# Designing a minibinder against the competence protein ComJ

The target is the competence protein ComJ from *Haloferula* sp. BvORR071, possibly a single domain of it.

Target sequence: MNYNSSEPLFHDLYFSYSMFAIFDNAVGLPRVNFTKIHIAQGFGRNESGAWFHTPEEYGMAYLRVAVGPFEPTGEYDRAVSVPFRCVSGQVTLAGPDEGEGDDWTIELAPGDYLLTVAQRITQPEDEDHEAEEEIDLFFEPLAQPASRSEILIADEKMEPPAVLQEDGGIAGK

Starting minibinder: GIKDSPELIEEAKALALQALRANFAEDGLTVLEILSVTSKPKARFLVVEYRVRVEEGIFNIRVMAFHDPEGFYILIQKLPN

Predicted starting complex, target first:
């Protein structure tokens, strides 16, 4: 049972190198390559984790996590959905650099999900400001594992292939 | 982590260079000249940024070599200009 599954959870996350990760806490940081095809499609994933490319290189992400189907909260610059399996009951959201921001661990009932990650730039980086983004995350429980990922909204920096690359190009453990 | 181990840093540098060359070779291109290289060890990874000349022009490439008890894995990004 996930506490407040109908109520969203909020947290700030510092992201860097145009990326942040979501992973099952017991599995850990996703062991996937993030090659040019993964950048073009906006993500690289394995069964219980994923890296997502961000439209801004560095900044603060204001995260909103909900358990349920994708329900847009406004306009987004990009949105992707991926299969995601939670095995441990805990999921962590993190930037790549340990110790620079607050990794965030949430409780999520074990099971299969369609994870939708939808991003909007609220403050582009400029000479006076670090970038800021709002990122909405939706963990939709599924009775069966999802078979494929999907690009819901592409921005001008994305060039997804006709058939998405469903792995990171290496076997992770 | 990796930033406290000179051996891991050197291994990560070698893997990063190998990944850089493989990235272009996949498209049939050769790294003709490395114009600059910088590296910075972080807690979880070594980041290496290259400026390289290949047949098609000059590219800026970032390679992040992550390390954990199971070994290295590589993330590579093409940077603007």
């Amino acid at each position: 049972m996930n506490y407040n599954s109908s109520e969203p959870l909020f947290h700030d996350l510092y992201f860097s190198y145009s990326m942040f990760a979501i992973f099952d806490n017991a599995v850990g940081l996703p062991r996937v390559n993030f090659t040019k095809i993964h950048i073009a499609q906006g993500f690289g994933r394995n069964e219980s984790g994923a890296w997502f490319h961000t439209p801004e290189e560095y900044g603060m992400a204001y995260l909103r996590v909900a358990v349920g189907p994708f329900e847009p909260t406004g306009e987004y610059d990009r949105a992707v959905s991926v299969p995601f399996r939670c095995v441990s009951g805990q999921v962590t959201l993190a930037g790549p650099d340990e110790g620079e921001g607050d990794d965030w661990t949430i409780e999520l009932a074990p099971g299969d999900y369609l994870l939708t990650v939808a991003q909007r730039i609220t403050q582009p980086e400029d000479e006076d400001h670090e970038a800021e983004e709002e990122i909405d995350l939706f963990f939709e429980p599924l009775a069966q594992p999802a078979s494929r990922s999907e690009i819901l909204i592409a921005d001008e920096k994305m060039e997804p292939p006709a058939v998405l690359q469903e792995d990171g190009g290496i076997a992770g453990k | 982590g990796i930033k406290d181990s000179p051996e891991l840093i050197e291994e990560a540098k070698a893997l990063a260079l190998q990944a850089l060359r493989a990235n272009f070779a996949e498209d049939g291109l050769t790294v003709l000249e490395i114009l600059s290289v910088t590296s910075k060890p972080k807690a979880r990874f070594l980041v290496v940024e290259y400026r390289v000349r290949v047949e098609e022009g000059i590219f800026n490439i970032r390679v992040m070599a992550f390390h954990d008890p199971e070994g290295f894995y590589i993330l590579i990004q093409k940077l603007p200009n």

Every structure here is a model and every verdict on binding is inferred from such models; nothing has been measured.

## The 42–45 loop and strand 4

Round 1 makes two mutations in the binder, R44K and Q77R. R44, in a loop, packs against the target's L29, hydrogen-bonds to the backbone of its G95 and forms a salt bridge with its D103. Q77, on strand 4, hydrogen-bonds to the backbone of target Y17 and packs on target I39. In terms of predicted binding, R44K with Q77R is a step backward from the parent, the best design so far, which therefore stays. K44 keeps only the salt bridge to D103. R77 still packs on I39 but now hydrogen-bonds to target S18. Binder Y73 gains a hydrogen bond to the backbone of P30, while K42 loses its packing on Y17 and I76 its backbone pairing with F34. The losses probably outweigh the gains, but the pair can't be separated.

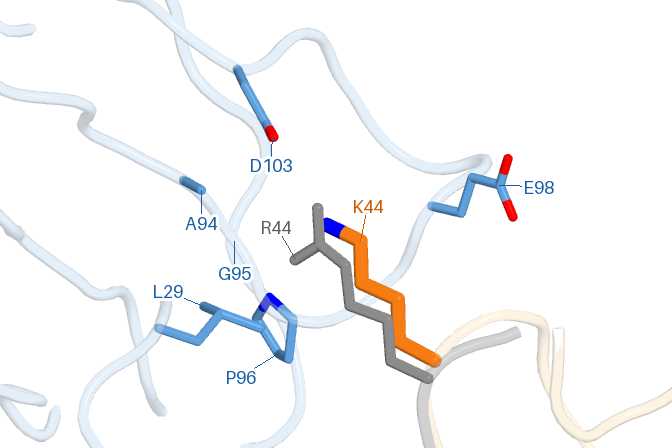
The R44K mutation, with the old side chain in gray, the new one in orange and target residues L29, A94, G95, P96, E98 and D103 in blue. In every panel, a dashed line is a polar contact in that particular model; the text follows the consensus of the predictions, so the two can differ.

Round 2 combines D68E, Y73F and I76V. In the parent, D68 forms a salt bridge with target R31, Y73 packs on target P30, R31 and I170, and I76 pairs backbone to backbone with target F34. Predicted binding by the D68E, Y73F, I76V variant resembles that of the parent, which is kept. E68 now makes only light contact with L29 and R31, F73 packs on L29 and R31, and V76 just grazes F34 and T35. K42 also stops packing on target D97. A likely reason for the small effect is that each swap preserves the character of the side chain: acid for acid, ring for ring, branched aliphatic for branched aliphatic.

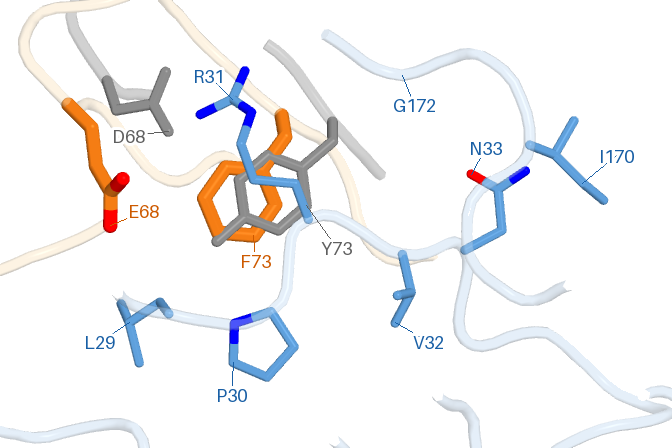
The Y73F and D68E mutations beside target residues L29, P30, R31, V32, N33, I170 and G172.

Round 3 brings in K42W, F45A and Y73D. K42 packs on the target's Y17 and D97 and forms a salt bridge with D97. F45, on strand 2, packs on target Y17, P96 and D97, and Y73 covers P30, R31 and I170 as before. Where K42W, F45A and Y73D are made, the binder's predicted affinity slips badly, and the parent stands. The model doesn't place this variant reliably, so there are no new contacts to read. The set removes a positive charge facing D97 and two aromatic rings, which may be why it fares so poorly, though the share of each mutation is unknown.

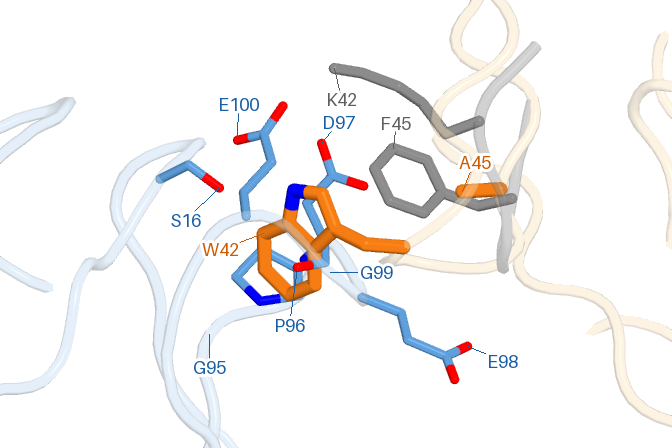
The K42W and F45A mutations, laid onto the earlier design's pose, with target residues S16, G95, P96, D97, E98, G99 and E100.

Round 4 pairs Y73K with I74Q. Y73 again starts out packed on target P30, R31 and I170, and its neighbor I74 lightly touches target V32, N33 and F34. Y73K with I74Q was evaluated for its effect on binding to the target, and the predicted call is unfavorable; the parent is unchanged. Once more the predicted pose is too uncertain to show what the new side chains do. One plausible cause is that K73 trades a ring for a positive charge close to R31, which is itself positive, but I74Q could contribute too.

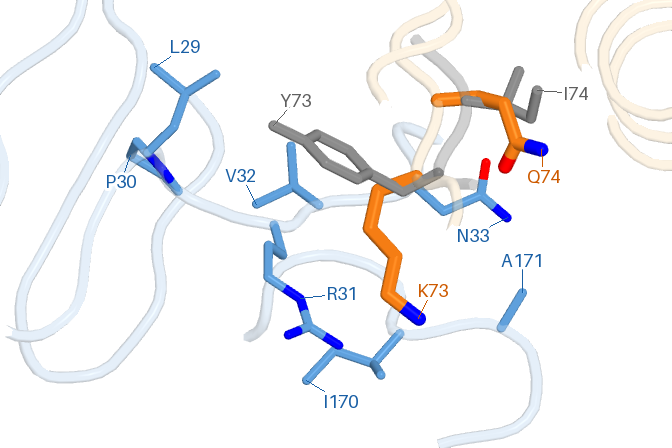
The Y73K and I74Q mutations near target residues L29, P30, R31, V32, N33, I170 and A171.

## Strand 3 and the residue 44 loop

Round 5 makes R44N and F66W. R44 has its contacts with target L29, G95 and D103, and F66, on strand 3, packs on target W51. In the R44N, F66W variant, recognition of the target is predicted to be equal to that of the parent, which carries on. N44 makes a single hydrogen bond, to target E98. W66 reaches further than F66 did, packing on L29, W51 and P96, and binder I74 gains backbone pairing with F34. The broader aromatic contact at 66 may compensate for what is lost at 44.

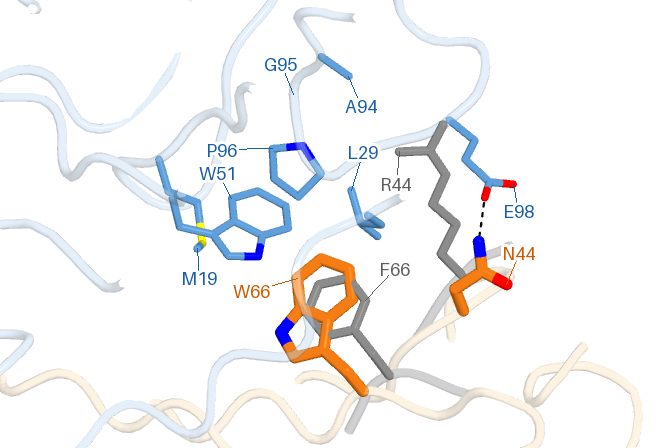
The R44N and F66W mutations with target residues M19, L29, W51, A94, G95, P96 and E98.

Round 6 tests R44I, M64N and F66V together. R44 and F66 begin with the contacts just described for the parent, and M64, also on strand 3, packs on the target's Y17, M19 and P96. In terms of predicted binding, the triple mutant is a large step backward from the parent, which remains in place. No trustworthy pose emerges for it. The likely trouble is that the variant gives up a charge at 44, puts a polar side chain at 64 among largely nonpolar neighbors and shrinks a ring at 66, with no way to rank the three.

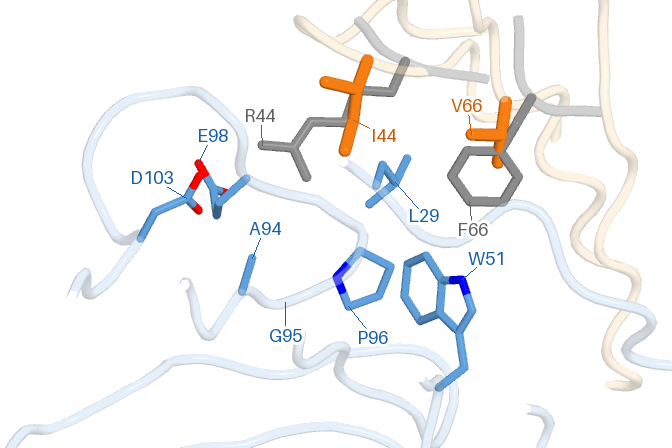
The R44I and F66V mutations with target residues L29, W51, A94, G95, P96, E98 and D103.

Round 7 makes Q18E and R44K. Q18, on helix 1, has no steady contact with the target, and R44 still touches L29, G95 and D103. Predicted binding by the Q18E, R44K variant surpasses that of the parent, so this variant becomes the new parent. E18 also stays clear of the target. K44 packs on L29 and E98 but gives up its links to G95 and D103. I74 gains backbone pairing with F34, and K42 no longer packs on D97, though its salt bridge there survives. These contacts don't clearly explain the gain, and since R44K also appeared in the weaker pair of round 1, it can't simply be given the credit.

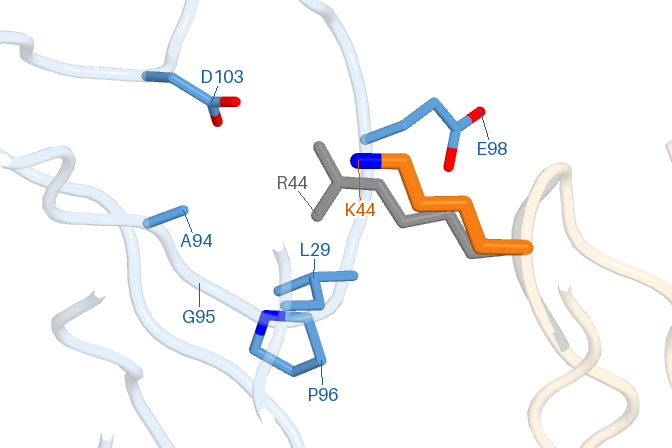
The R44K mutation with target residues L29, A94, G95, P96, E98 and D103.

## Helix 1 and the far end of strand 4

Round 8 combines D27T and Y73R. D27, on helix 1, forms a salt bridge with target K36, and Y73 packs on target P30 and R31. Where D27T and Y73R are made, the binder's predicted affinity drops sharply, and the parent holds. The interface can't be read with any confidence. Both changes work against the local charges, T27 by removing the acid that faces K36 and R73 by adding a positive charge beside R31, so either or both may be responsible.

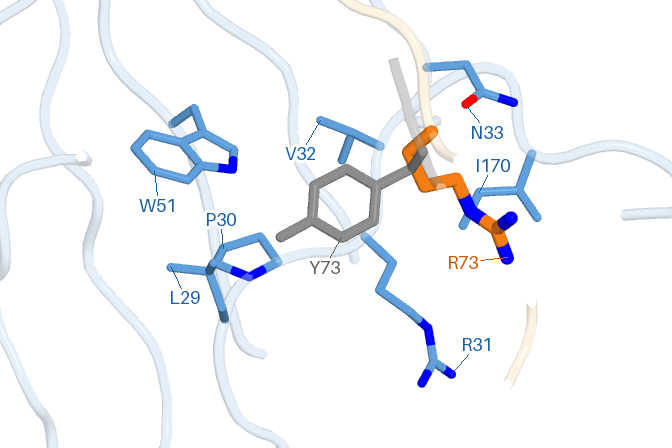
The Y73R mutation near target residues L29, P30, R31, V32, N33, W51 and I170.

Round 9 makes one mutation, F72L, on strand 4, where F72 only grazes target R31. F72L was evaluated for its effect on binding to the target, and the predicted call is unfavorable, so the parent stays. L72 grazes R31 just as F72 did. The differences lie elsewhere: L75 gains packing on target V32, but K42 loses Y17, M64 loses P96 and I74 loses its backbone hydrogen bond to N33. The cost seems to be indirect, though the contacts don't show how it arises.

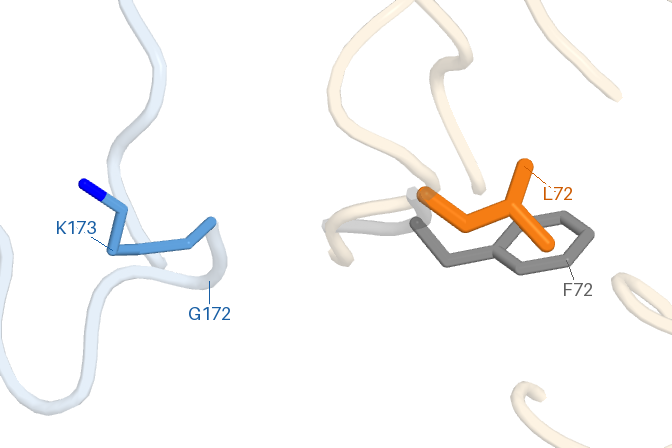
The F72L mutation with target residues G172 and K173.

Round 10 makes K42Y, Y73Q and I74M. K42 packs on target Y17 and forms a salt bridge with D97, and Y73 packs on P30 and R31. I74 uses its backbone to hydrogen-bond to N33 and to pair with F34. In the K42Y, Y73Q, I74M variant, recognition of the target is predicted to be far poorer than in the parent, which is retained. Y42 packs on Y17 and D97 and hydrogen-bonds to Y17, and F45 gains packing on D97. Against that, Q73 keeps only R31, M74 merely brushes V32 and N33 without either backbone bond, and K44 comes away from L29. The loss of the ring at 73 and of the charge at 42 may both matter.

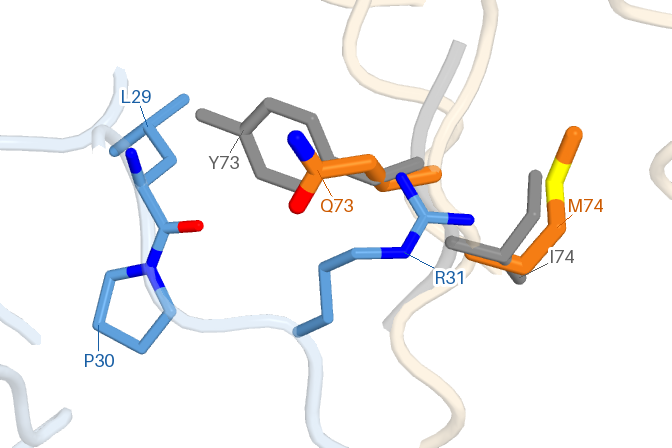
The Y73Q and I74M mutations, with the old binder laid onto the new pose, near target residues L29, P30 and R31.

Round 11 makes L79Y, in the loop after strand 4, where L79 lightly touches target E57. In terms of predicted binding, L79Y is a step backward from the parent, which continues. Y79 has no steady contact with the target. Losing so slight a touch hardly explains the result, and the contacts offer no better reason.

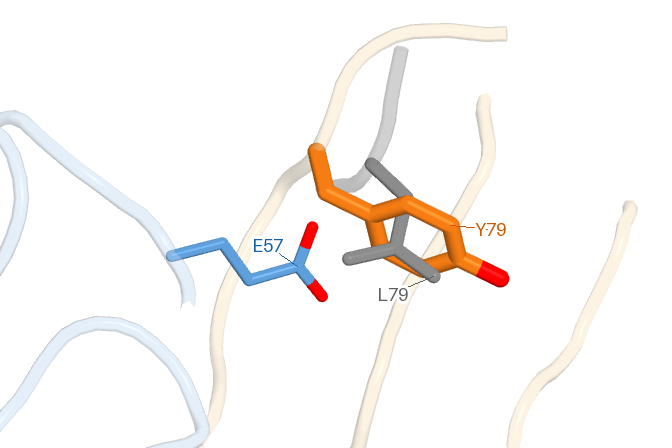
The L79Y mutation with target residue E57.

## Strand 4 over M19, F34 and W51

Round 12 makes L75F, in the middle of strand 4, where L75 packs on target M19 and F34. Predicted binding by the L75F variant surpasses that of the parent by a wide margin, and it takes over as the parent. F75 packs on M19, F34 and also W51, while Y73 gains packing on V32. The mutation stands alone, so the gain belongs to it. The larger, aromatic side chain probably suits this nonpolar, ring-rich patch better than leucine does.

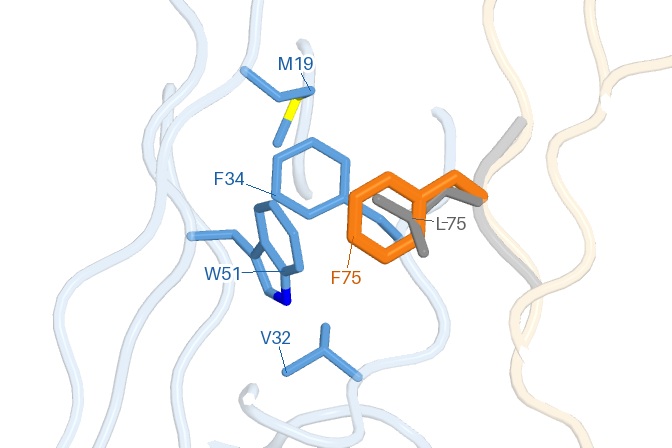
The L75F mutation with target residues M19, V32, F34 and W51.

Round 13 makes E70D and I76L. E70, in a loop, packs on target R31 and forms a salt bridge with it. I76 pairs backbone to backbone with F34 and packs on T35. Where E70D and I76L are made, the binder's predicted affinity falls steeply, and the parent is kept. Yet D70 holds both of its contacts with R31, and L76 keeps the pairing with F34, losing only T35. K42 even gains a hydrogen bond to Y17, and M64 packs on M19. Such modest changes don't account for so large a drop.

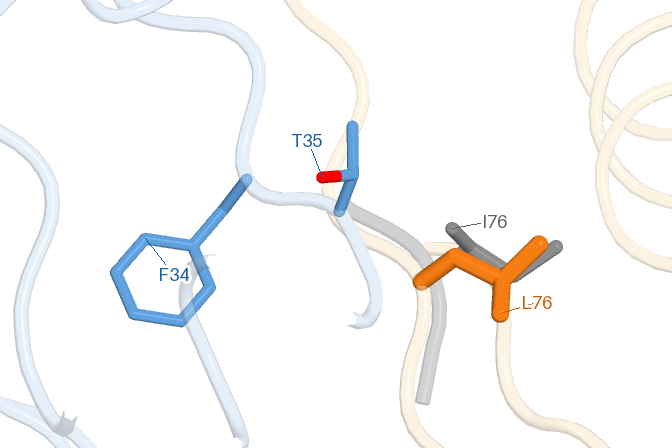
The I76L mutation with target residues F34 and T35.

## Helix 1, the residue 43 loop and position 77

Round 14 makes N23Y, A43P and Q77E. N23, on helix 1, hydrogen-bonds to target K36 through its backbone. A43 packs on target E98, and Q77 hydrogen-bonds to the backbone of Y17 and packs on I39. N23Y, A43P and Q77E were evaluated together for their effect on binding to the target, and the predicted call is favorable; the triple mutant becomes the parent. Y23 keeps the backbone bond and adds packing on K36. P43 has no steady contact. E77 packs on I39 and H53 and hydrogen-bonds to H53. The new contacts at 23 and 77 may drive the gain, but no variant separates the three mutations.

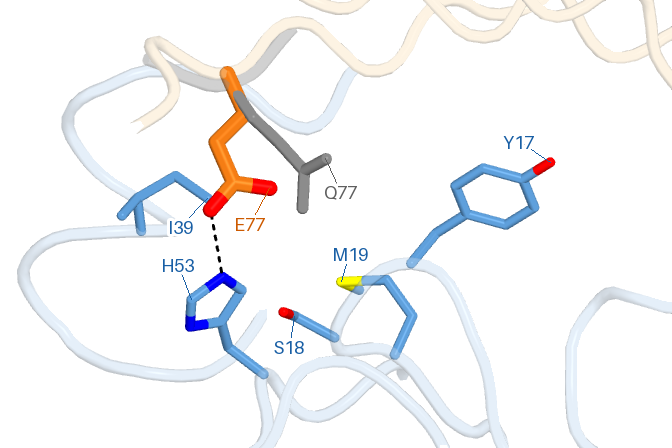
The Q77E mutation with target residues Y17, S18, M19, I39 and H53.

## Helix 1, the R31 contacts and strand 2

Round 15 makes E7A, on helix 1, where E7 has no steady contact with the target. In the E7A variant, recognition of the target is predicted to be equal to that of the parent, which stays. A7 doesn't touch the target either, which fits the lack of effect.

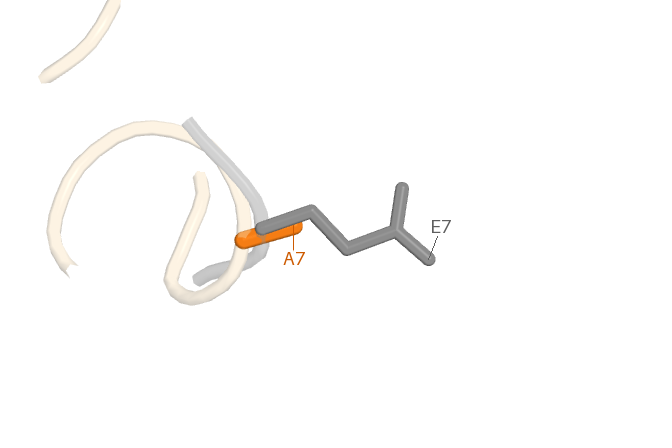
The E7A mutation, with no target residue close enough to be drawn.

Round 16 makes D68N and Y73W. D68 packs on target R31 and forms a salt bridge with it, and Y73 packs on P30, R31 and V32. In terms of predicted binding, D68N with Y73W is neither a gain nor a loss relative to the parent, which is not replaced. N68 hydrogen-bonds to R31. W73 packs on L29, P30, R31 and V32 and hydrogen-bonds to the backbone of P30, while E26 loses its salt bridge with K36. The wider contact of the tryptophan may offset the lost charge pairs.

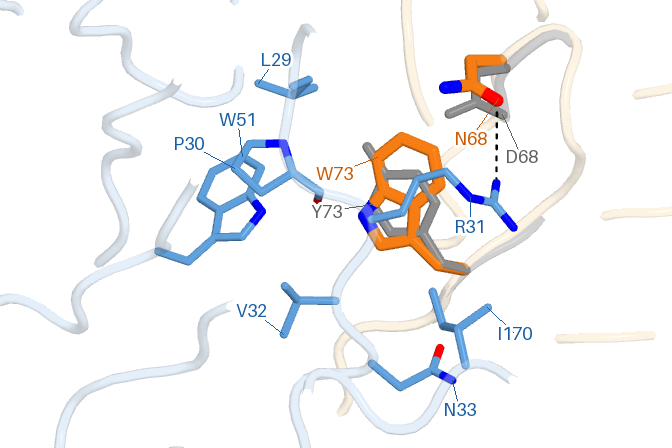
The Y73W and D68N mutations near target residues L29, P30, R31, V32, N33, W51 and I170.

Round 17 makes E49K, on strand 2, where E49 has no steady contact with the target. Predicted binding by the E49K variant resembles that of the parent, which is again left as it was. K49 doesn't reach the target, and V47 loses its packing on Y17. Reversing a charge away from the interface appears to matter little.

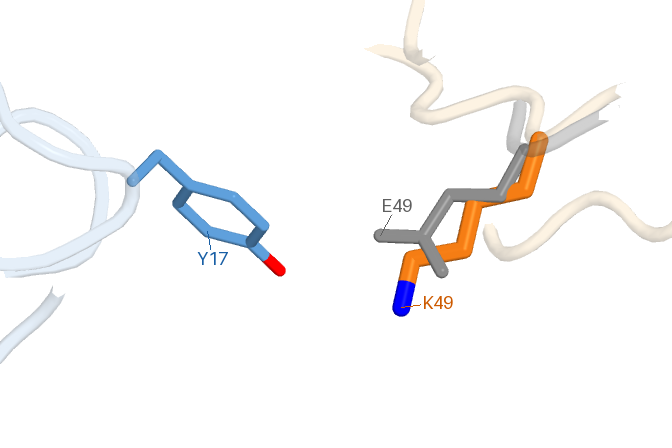
The E49K mutation with target residue Y17.

## The assembled interface

The best design is the one from round 14, which carries Q18E, N23Y, A43P, R44K, L75F and Q77E. It is predicted to bind far better than the starting minibinder.

Final minibinder: GIKDSPELIEEAKALALEALRAYFAEDGLTVLEILSVTSKPKPKFLVVEYRVRVEEGIFNIRVMAFHDPEGFYIFIEKLPN

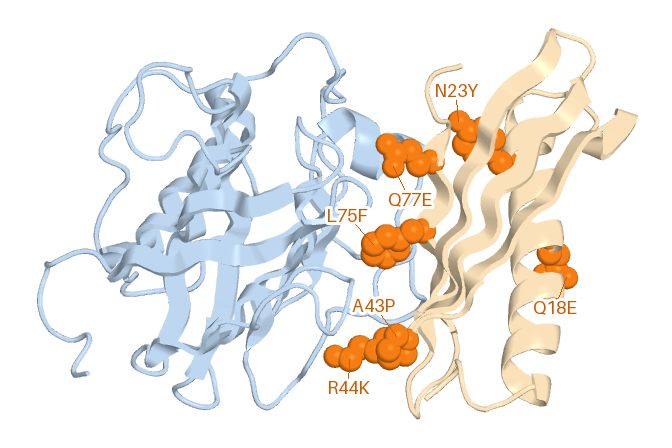
The whole final complex, with the target in pale blue, the binder in pale orange and the side chains that differ from the start as orange spheres.

## What this target wants from a binder

The predictions favor a nonpolar, aromatic center framed by matched charges. Position 75 gives the clearest lesson: phenylalanine beats leucine there, over target M19, F34 and W51. Position 73, beside P30 and R31, favors a ring. Phenylalanine and tryptophan appear in variants that hold level, while lysine, arginine, glutamine and aspartate all appear in variants that lose, though never alone. Nearby, F45, M64 and F66 form the rest of the nonpolar surface. Tryptophan at 66 is tolerated in its pair, whereas the variants that cut these side chains down or made them polar do much worse.

Around that center, acids suit the target's basic residues: E26 and D27 face K36, and D68 and E70 face R31. Position 68 has some latitude, since glutamate and asparagine both sit in neutral variants. K42 suits D97, and both variants that replace it with an aromatic lose heavily, alongside other changes. Position 44 is less settled, as lysine appears in one losing pair and one winning pair. At 77, glutamate belongs to a winning set and arginine to a losing one.

The main things to avoid are added positive charge beside R31 and polar or shortened side chains in the nonpolar center. Strand 4 also calls for caution where contacts are slight, because F72L and L79Y each lose on their own. Positions 7 and 49, away from the target, look free to vary.